# Tuning an antibody against a helix-turn-helix protein

The target is a helix-turn-helix domain-containing protein from Actinomycetes.

Target sequence (residues cited without a prefix): MATNSSGDISEAKFLTVAEVAAMMRVSKMTVYRLVHNGDLAAVRVGRSFRVREEDANDYIRKSFYNAG

Starting antibody Fv (heavy chain H: and light chain L:, each numbered sequentially): VH: QVQLQQSGPRLVRPSQTLSLTCAISGDSISSPLAFWSWIRQSPSRGLEWLGRTFPFDPGDNDYAVSVKSRITVNPDTSRNQFTLQLNSVTPEDTALYYCARESGLGKSYYFAFDYWGQGTLVTVSS VL: QSALTQPASVSGSPGQSITISCTGTSSDVGNLDGLSWYQQHPDKAPKVLLYEVSKRPSGVSSRFSGSKSGNTASLTISGLQAEDQADYHCSSEGSNDTLVFGGGTKLTVL

In silico complex, binder last:
């Protein structure tokens, strides 16, 4: 159950690796490395990785490219 | 120990499709730790990365701009192998073709090619 | 042409140190933090020598070291030996999840 203060899992927003890469302005390969190293949480949904939008935003705040 | 074994024809006529196969032993093509690439080498261009597939998280493959309109890399997870298809070949596609595993060596932010196939010299001529 | 530039050839005598450069010449190549080096003997596939600029895989001699400064990476081979005679290739990420190789450097041991 994903409850970022108020919602259930059906309200959580999930992004593909390609969408996370675009959001963070990095390559997909960088996102895969972050997932591989455990620096960015991901779940498998069907046949693909998904990243919660909140987790991607949290990583951006901690600064990979945007806060520096 | 990981080994990559290549097979396929070595003579292809212009305008036809070049097809090569890379069979993997000692690892799974669906490994979350590895991407699977094709690379070629010629005297005029040196080593040239062509493209990769990542069957663990299926989606669009990545391809070099120079061949993007003509290339397909297809995994076959049931046979633990992957193929290169390069359409509409010309003599400029004559090269020594390699498959390679692209993996993160330890905990790293970048990948490298740690295992290579033996190479297949493909000649494109009439 | 390649977005990574290497000298076409370098030579040295046994016991000396030599350095091979790899310079990013396009904004598409970025900062080279993920640059790898490959050694290739005649009629053999390339073999990874260094990754992430300076990291050595298991089994690679400590005579091989790497560094970078700005947009140039360097491979240094100390205590040069006859078996070091080979081609050396650098590789780095390009734009849009692509990957680029340098043009290669032939090392001759005199």

Every structure and outcome here is a computed prediction, with no binding measurements behind it.

## Round 1: What do H:F56Q, H:Y109L and L:E93Y do together?

Prediction: They are expected to hurt badly. In the starting design, H:F56 in CDR-H2 rests against R44 and F49, H:Y109 in CDR-H3 hydrogen-bonds to D39, and L:E93 in CDR-L3 forms a salt bridge with R33. The variant cannot be placed reliably on the target, so its contacts are unknown. The starting design remains the parent sequence.

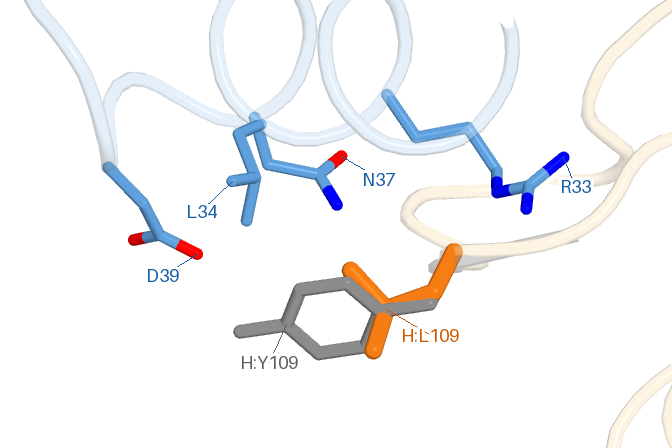
H:Y109L laid onto the earlier pose, with the old side chain gray, the new one orange, and target residues R33, L34, N37 and D39 blue. Here and below, any dashes link polar atoms that lie close in one sampled model; the discussion ignores those that don't recur across predictions.

## Round 2: How does L:E93Y fare alone?

Prediction: This swap is expected to help, and it joins the parent sequence. The glutamate's salt bridge with R33 gives way to a tyrosine lying against M29 and R33. L:D97 now pairs with R33, so the design may gain packing while keeping a charge partner for that arginine. Further away, H:P32 meets F49, while H:F56 and H:D57 lose hydrogen bonds to R44 and F49, respectively.

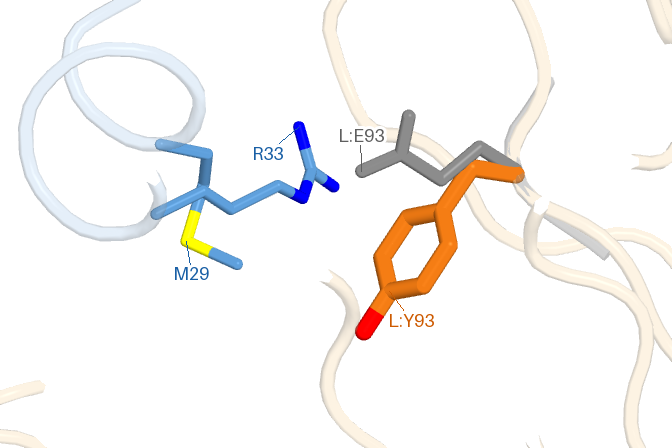
L:E93Y beside M29 and R33, with the old binder laid onto the new pose.

## Round 3: What happens with H:F54L, H:D57T and H:S108K?

Prediction: The variant is expected to be a much weaker binder and is dropped. In the parent, H:F54 and H:D57 both contact Y32, and the aspartate also pairs with K28. H:S108 only grazes H36 and N37. No dependable pose emerges, but losing a ring beside Y32 and an acid beside K28 could plausibly be costly.

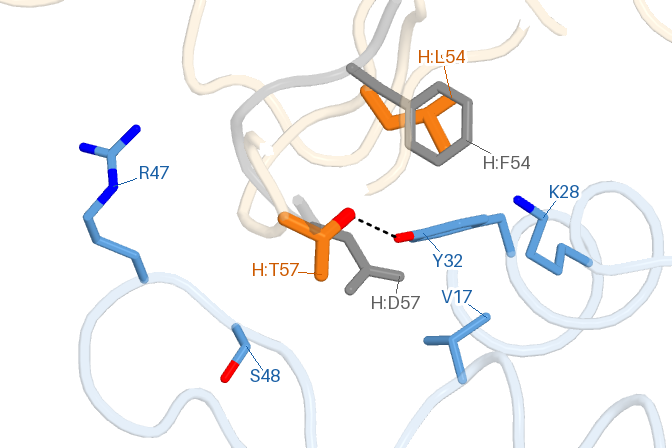
H:D57T and H:F54L with V17, K28, Y32, R47 and S48.

## Round 4: What about H:P32Y with H:S108Q?

Prediction: The pair is far inferior by the score, so the parent sequence stands. H:P32 in CDR-H1 sits against F49, while H:S108 is at the fringe of the interface. Replacing a compact, rigid proline with tyrosine may crowd or reshape the loop, though the modelled complex is too uncertain to show it.

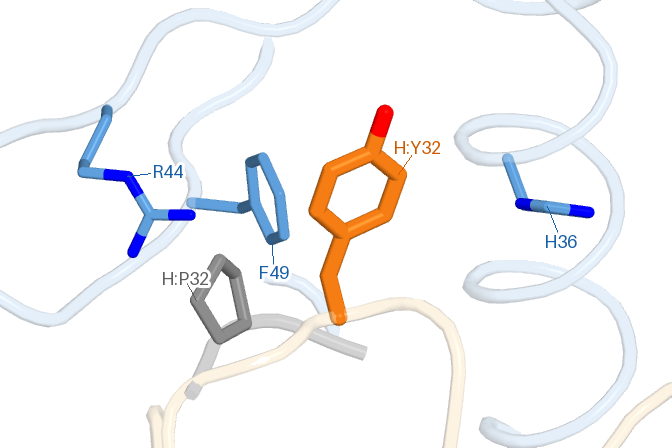
H:P32Y near H36, R44 and F49.

## Round 5: Where do H:Y109D, L:Y93E and L:T98Q lead?

Prediction: Together they are expected to hurt, and none is kept. Aspartate at H:109 still meets R33 and N37 but lacks the tyrosine's reach to L34. The returning L:E93 touches M29 without recovering its salt bridge to R33, and L:98 has no lasting contact in either form. H:F111 also loses H36, and L:D97 loosens around S27 and M29. Thinner packing may explain the decline.

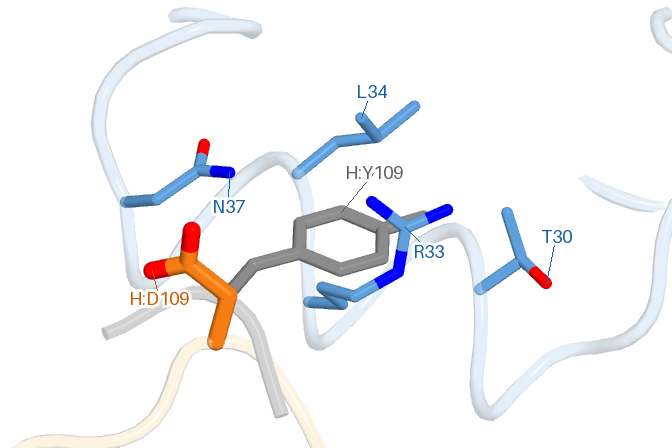
H:Y109D alongside T30, R33, L34 and N37.

## Round 6: What is the effect of H:P32D and H:L33F?

Prediction: This design is expected to be a much stronger binder, and it becomes the parent sequence. H:D32 trades the proline's contact with F49 for a salt bridge to R44. Next door in CDR-H1, where leucine only brushes H36, phenylalanine settles against Y32, V35, H36 and F49, a largely aromatic patch well suited to a flat, nonpolar ring.

CDR-H2 also regains hydrogen bonds to R44, F49 and K28, while L:Y93 slips off R33. The swaps arrive together, so this round cannot divide the credit.

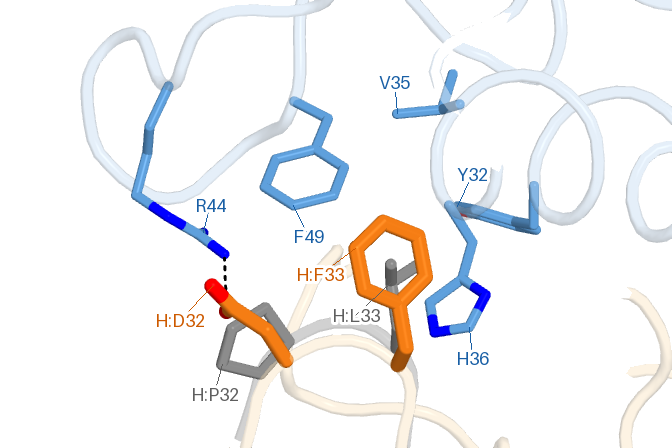
H:L33F and H:P32D with Y32, V35, H36, R44 and F49.

## Round 7: How do H:R52F, H:E102I and H:Y110E compare with the parent?

Prediction: By the score they are far inferior, and the parent stays. H:F52 keeps the arginine's contact with M29, H:I102 meets M29 more fully than glutamate does, and H:E110 stays against R33 while adding a salt bridge. These local contacts do not explain the drop. Changes elsewhere may matter, as H:F56 loses its packing with Y32 and its backbone hydrogen bond to R44.

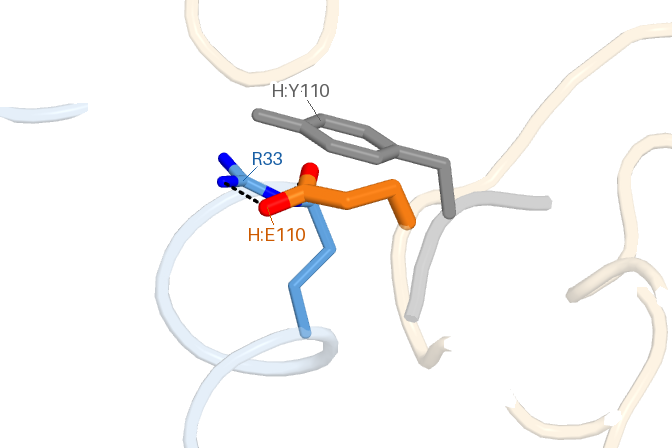
H:Y110E next to R33.

## Round 8: What comes of H:D32P, H:F33L and H:Y109D?

Prediction: A much weaker binder is expected, so the swaps are set aside. Two of them undo round 6, removing the acid that pairs with R44 and the ring that covers the aromatic patch. The third replaces a tyrosine lying against R33 and N37. The reversals could account for much of the loss, but there is no trustworthy pose to check.

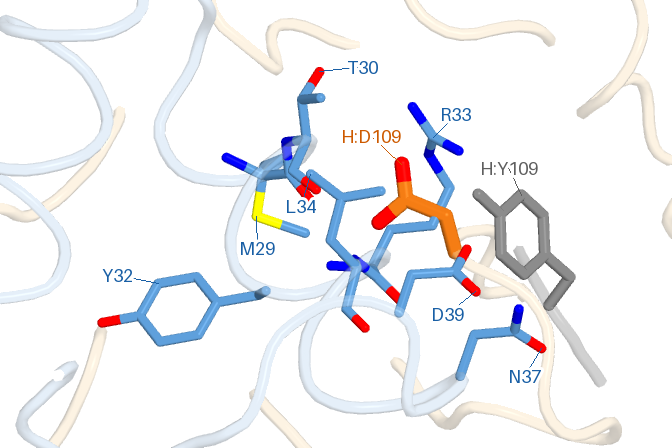
H:Y109D laid onto the earlier pose, among target residues including R33, L34, N37 and D39.

## Round 9: What changes with H:F33K and H:F111H?

Prediction: These swaps are expected to hurt greatly and are not carried forward. In the parent, H:F33 covers the aromatic patch, and H:F111 in CDR-H3 spans M29, Y32, R33 and H36. Both replacements are more polar and probably suit these surfaces less well, although where the variant would sit is unclear.

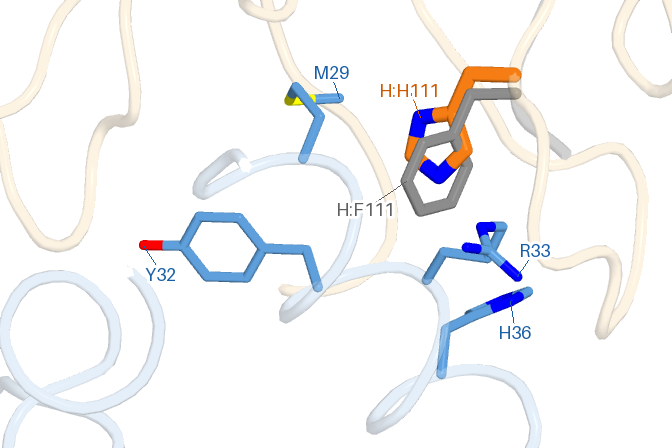
H:F111H laid onto the earlier pose beside M29, Y32, R33 and H36.

## Round 10: How do H:R52K, H:D57F and H:Y109F play out?

Prediction: The combination is far inferior by the score and is discarded. The parent's H:R52 touches M29, H:Y109 touches R33 and N37, and H:D57 hydrogen-bonds to Y32 and the backbone of F49. H:D57F is the sharpest chemical change, since a phenyl ring cannot make those bonds. With three swaps and no reliable pose, it is only a suspect.

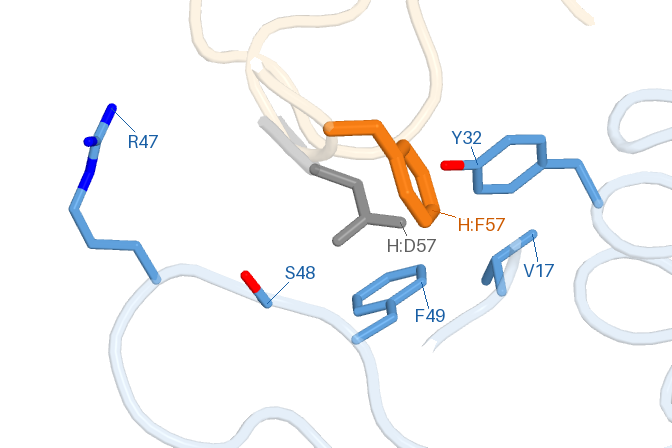
H:D57F laid onto the earlier pose near V17, Y32, R47, S48 and F49.

## Round 11: What does H:D32R do by itself?

Prediction: It is expected to make a much weaker binder, so aspartate stays. Arginine reaches both R44 and F49, but it replaces a salt bridge with two positive charges side by side. CDR-H2 also loses its hydrogen bonds to R44 and F49. This single swap shows that the position matters in the model, most likely because R44 favors an oppositely charged neighbor.

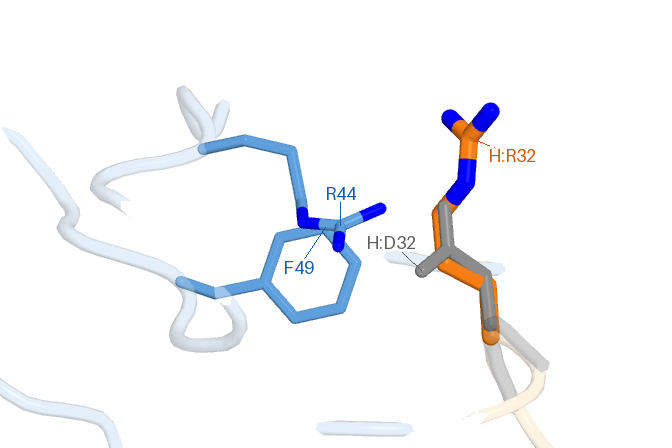
H:D32R with R44 and F49.

## Round 12: What follows from H:Y109G, L:Y93E and L:D97S?

Prediction: The trio is superior by the score and forms the new parent sequence. Where H:Y109 lies against R33 and N37, glycine only skims the surface. L:E93 exchanges the tyrosine's by now faint contact with M29 for a hydrogen bond to S27. L:S97 keeps a hydrogen bond to the backbone of K28 but gives up the aspartate's other contacts along S27, K28 and M29.

The contacts mostly shrink, so they do not readily explain the gain. Read alongside rounds 2 and 5, the result suggests that the best choice at L:93 may depend on the surrounding residues.

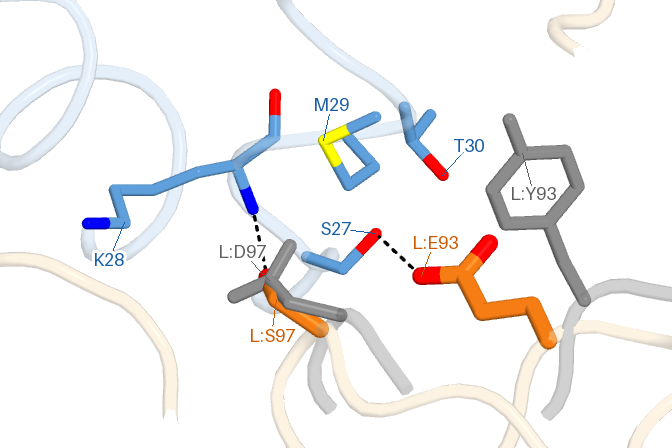
L:D97S and L:Y93E beside S27, K28, M29 and T30.

## Round 13: How does the design respond to H:F33L, H:D60W and H:E102F?

Prediction: The set is expected to hurt considerably, leaving the parent in place. H:W60 spreads over V17, K28, M29 and Y32, where the aspartate offers a backbone hydrogen bond to K28. H:102 hardly reaches M29 with either side chain. Meanwhile, H:L33 retains only H36 from the aromatic patch, and H:F35 and H:F56 both lose Y32. The tryptophan's new contacts apparently fail to make up for those losses.

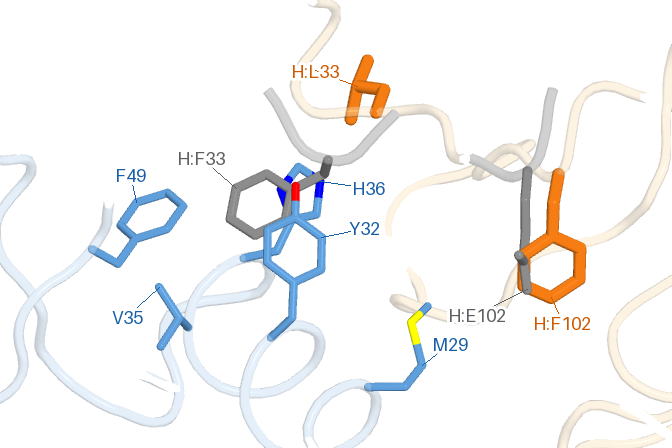
H:F33L and H:E102F with M29, Y32, V35, H36 and F49.

## Round 14: What results from pairing H:F56Q with H:E102L?

Prediction: This variant is far inferior by the score and is not kept. Like the phenylalanine, H:Q56 contacts Y32 and F49, and it hydrogen-bonds to R44 where the parent uses its backbone. H:102 remains at the margin of M29. The contacts offer little explanation, though an amide may pack less well than a ring against two aromatic residues.

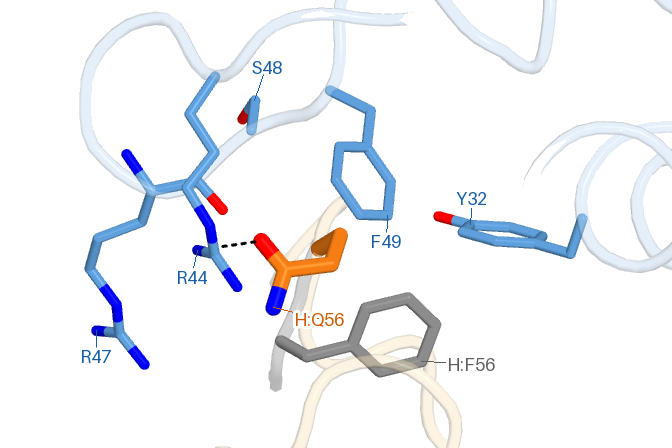
H:F56Q among Y32, R44, R47, S48 and F49.

## Round 15: What does H:F33S do on its own?

Prediction: The swap is expected to hurt severely, so phenylalanine remains. Small, polar serine barely reaches H36 and loses Y32, V35 and F49 altogether. With no other swap involved, the loss points to the ring's coverage of this patch as a major support of the modelled interface.

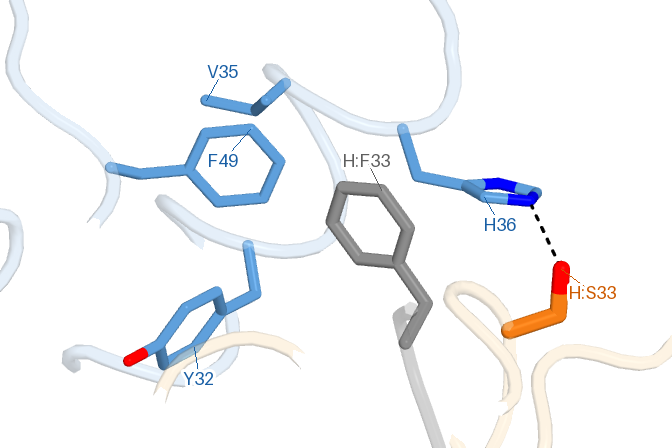
H:F33S with Y32, V35, H36 and F49.

## Round 16: What about H:F35L, H:K107I and H:G109D?

Prediction: The result is expected to be a much weaker binder, and the parent sequence holds. H:F35 in CDR-H1 lies across M29 and Y32, whereas H:K107 and H:G109 make only glancing contacts around N37. Losing the ring is one possible cause. Aspartate at H:109 also appears in the inferior variants of rounds 5 and 8, but never alone, and the uncertain pose here cannot settle the matter.

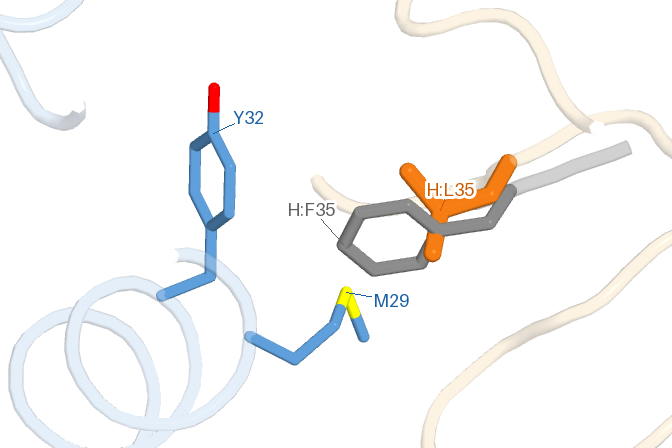
H:F35L next to M29 and Y32.

## The best design

The parent sequence from round 12 is the best overall and is expected to be a much stronger binder than the start, with a confidently modelled interface. It carries H:P32D, H:L33F, H:Y109G and L:D97S, while L:93 is back to its starting glutamate.

Final sequence: VH: QVQLQQSGPRLVRPSQTLSLTCAISGDSISSDFAFWSWIRQSPSRGLEWLGRTFPFDPGDNDYAVSVKSRITVNPDTSRNQFTLQLNSVTPEDTALYYCARESGLGKSGYFAFDYWGQGTLVTVSS VL: QSALTQPASVSGSPGQSITISCTGTSSDVGNLDGLSWYQQHPDKAPKVLLYEVSKRPSGVSSRFSGSKSGNTASLTISGLQAEDQADYHCSSEGSNSTLVFGGGTKLTVL

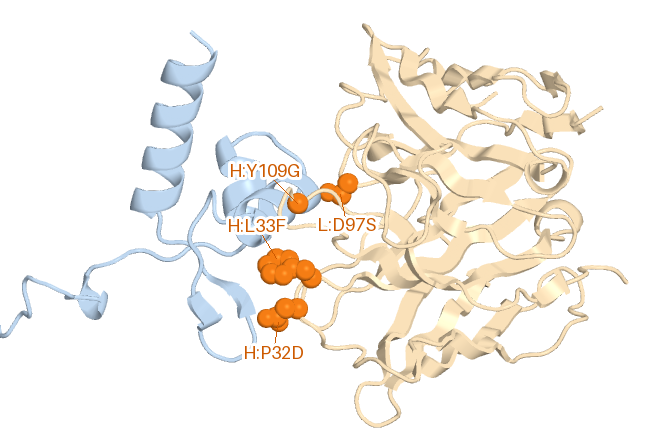
The whole final complex, with the target pale blue, the binder pale orange, and side chains that differ from the start as orange spheres.

## What this target wants from a binder

The predictions most clearly favor two neighbors in CDR-H1: an acid at H:32 to pair with R44, and an aromatic ring at H:33 to cover Y32, V35, H36 and F49. Single swaps support both, and they argue against a positive charge at H:32 or a small polar residue at H:33.

Around that pair, the favored design surrounds the target's Y32 with phenylalanines at H:35, H:54, H:56 and H:111, while H:D57 hydrogen-bonds to Y32 and the F49 backbone. H:R52 rests on M29, H:Y110 rests on R33, and the framework residue H:D62 pairs with K28. Every variant replacing one of these rings or H:D57 is far inferior by the score, although each carries other swaps too.

The edges look more tolerant, accepting glycine at H:109 together with hydrogen-bonding side chains at L:93 and L:97, near S27 and K28. Overall, the predictions favor keeping the aromatic cluster and its acidic neighbors intact over trading them for extra contacts elsewhere.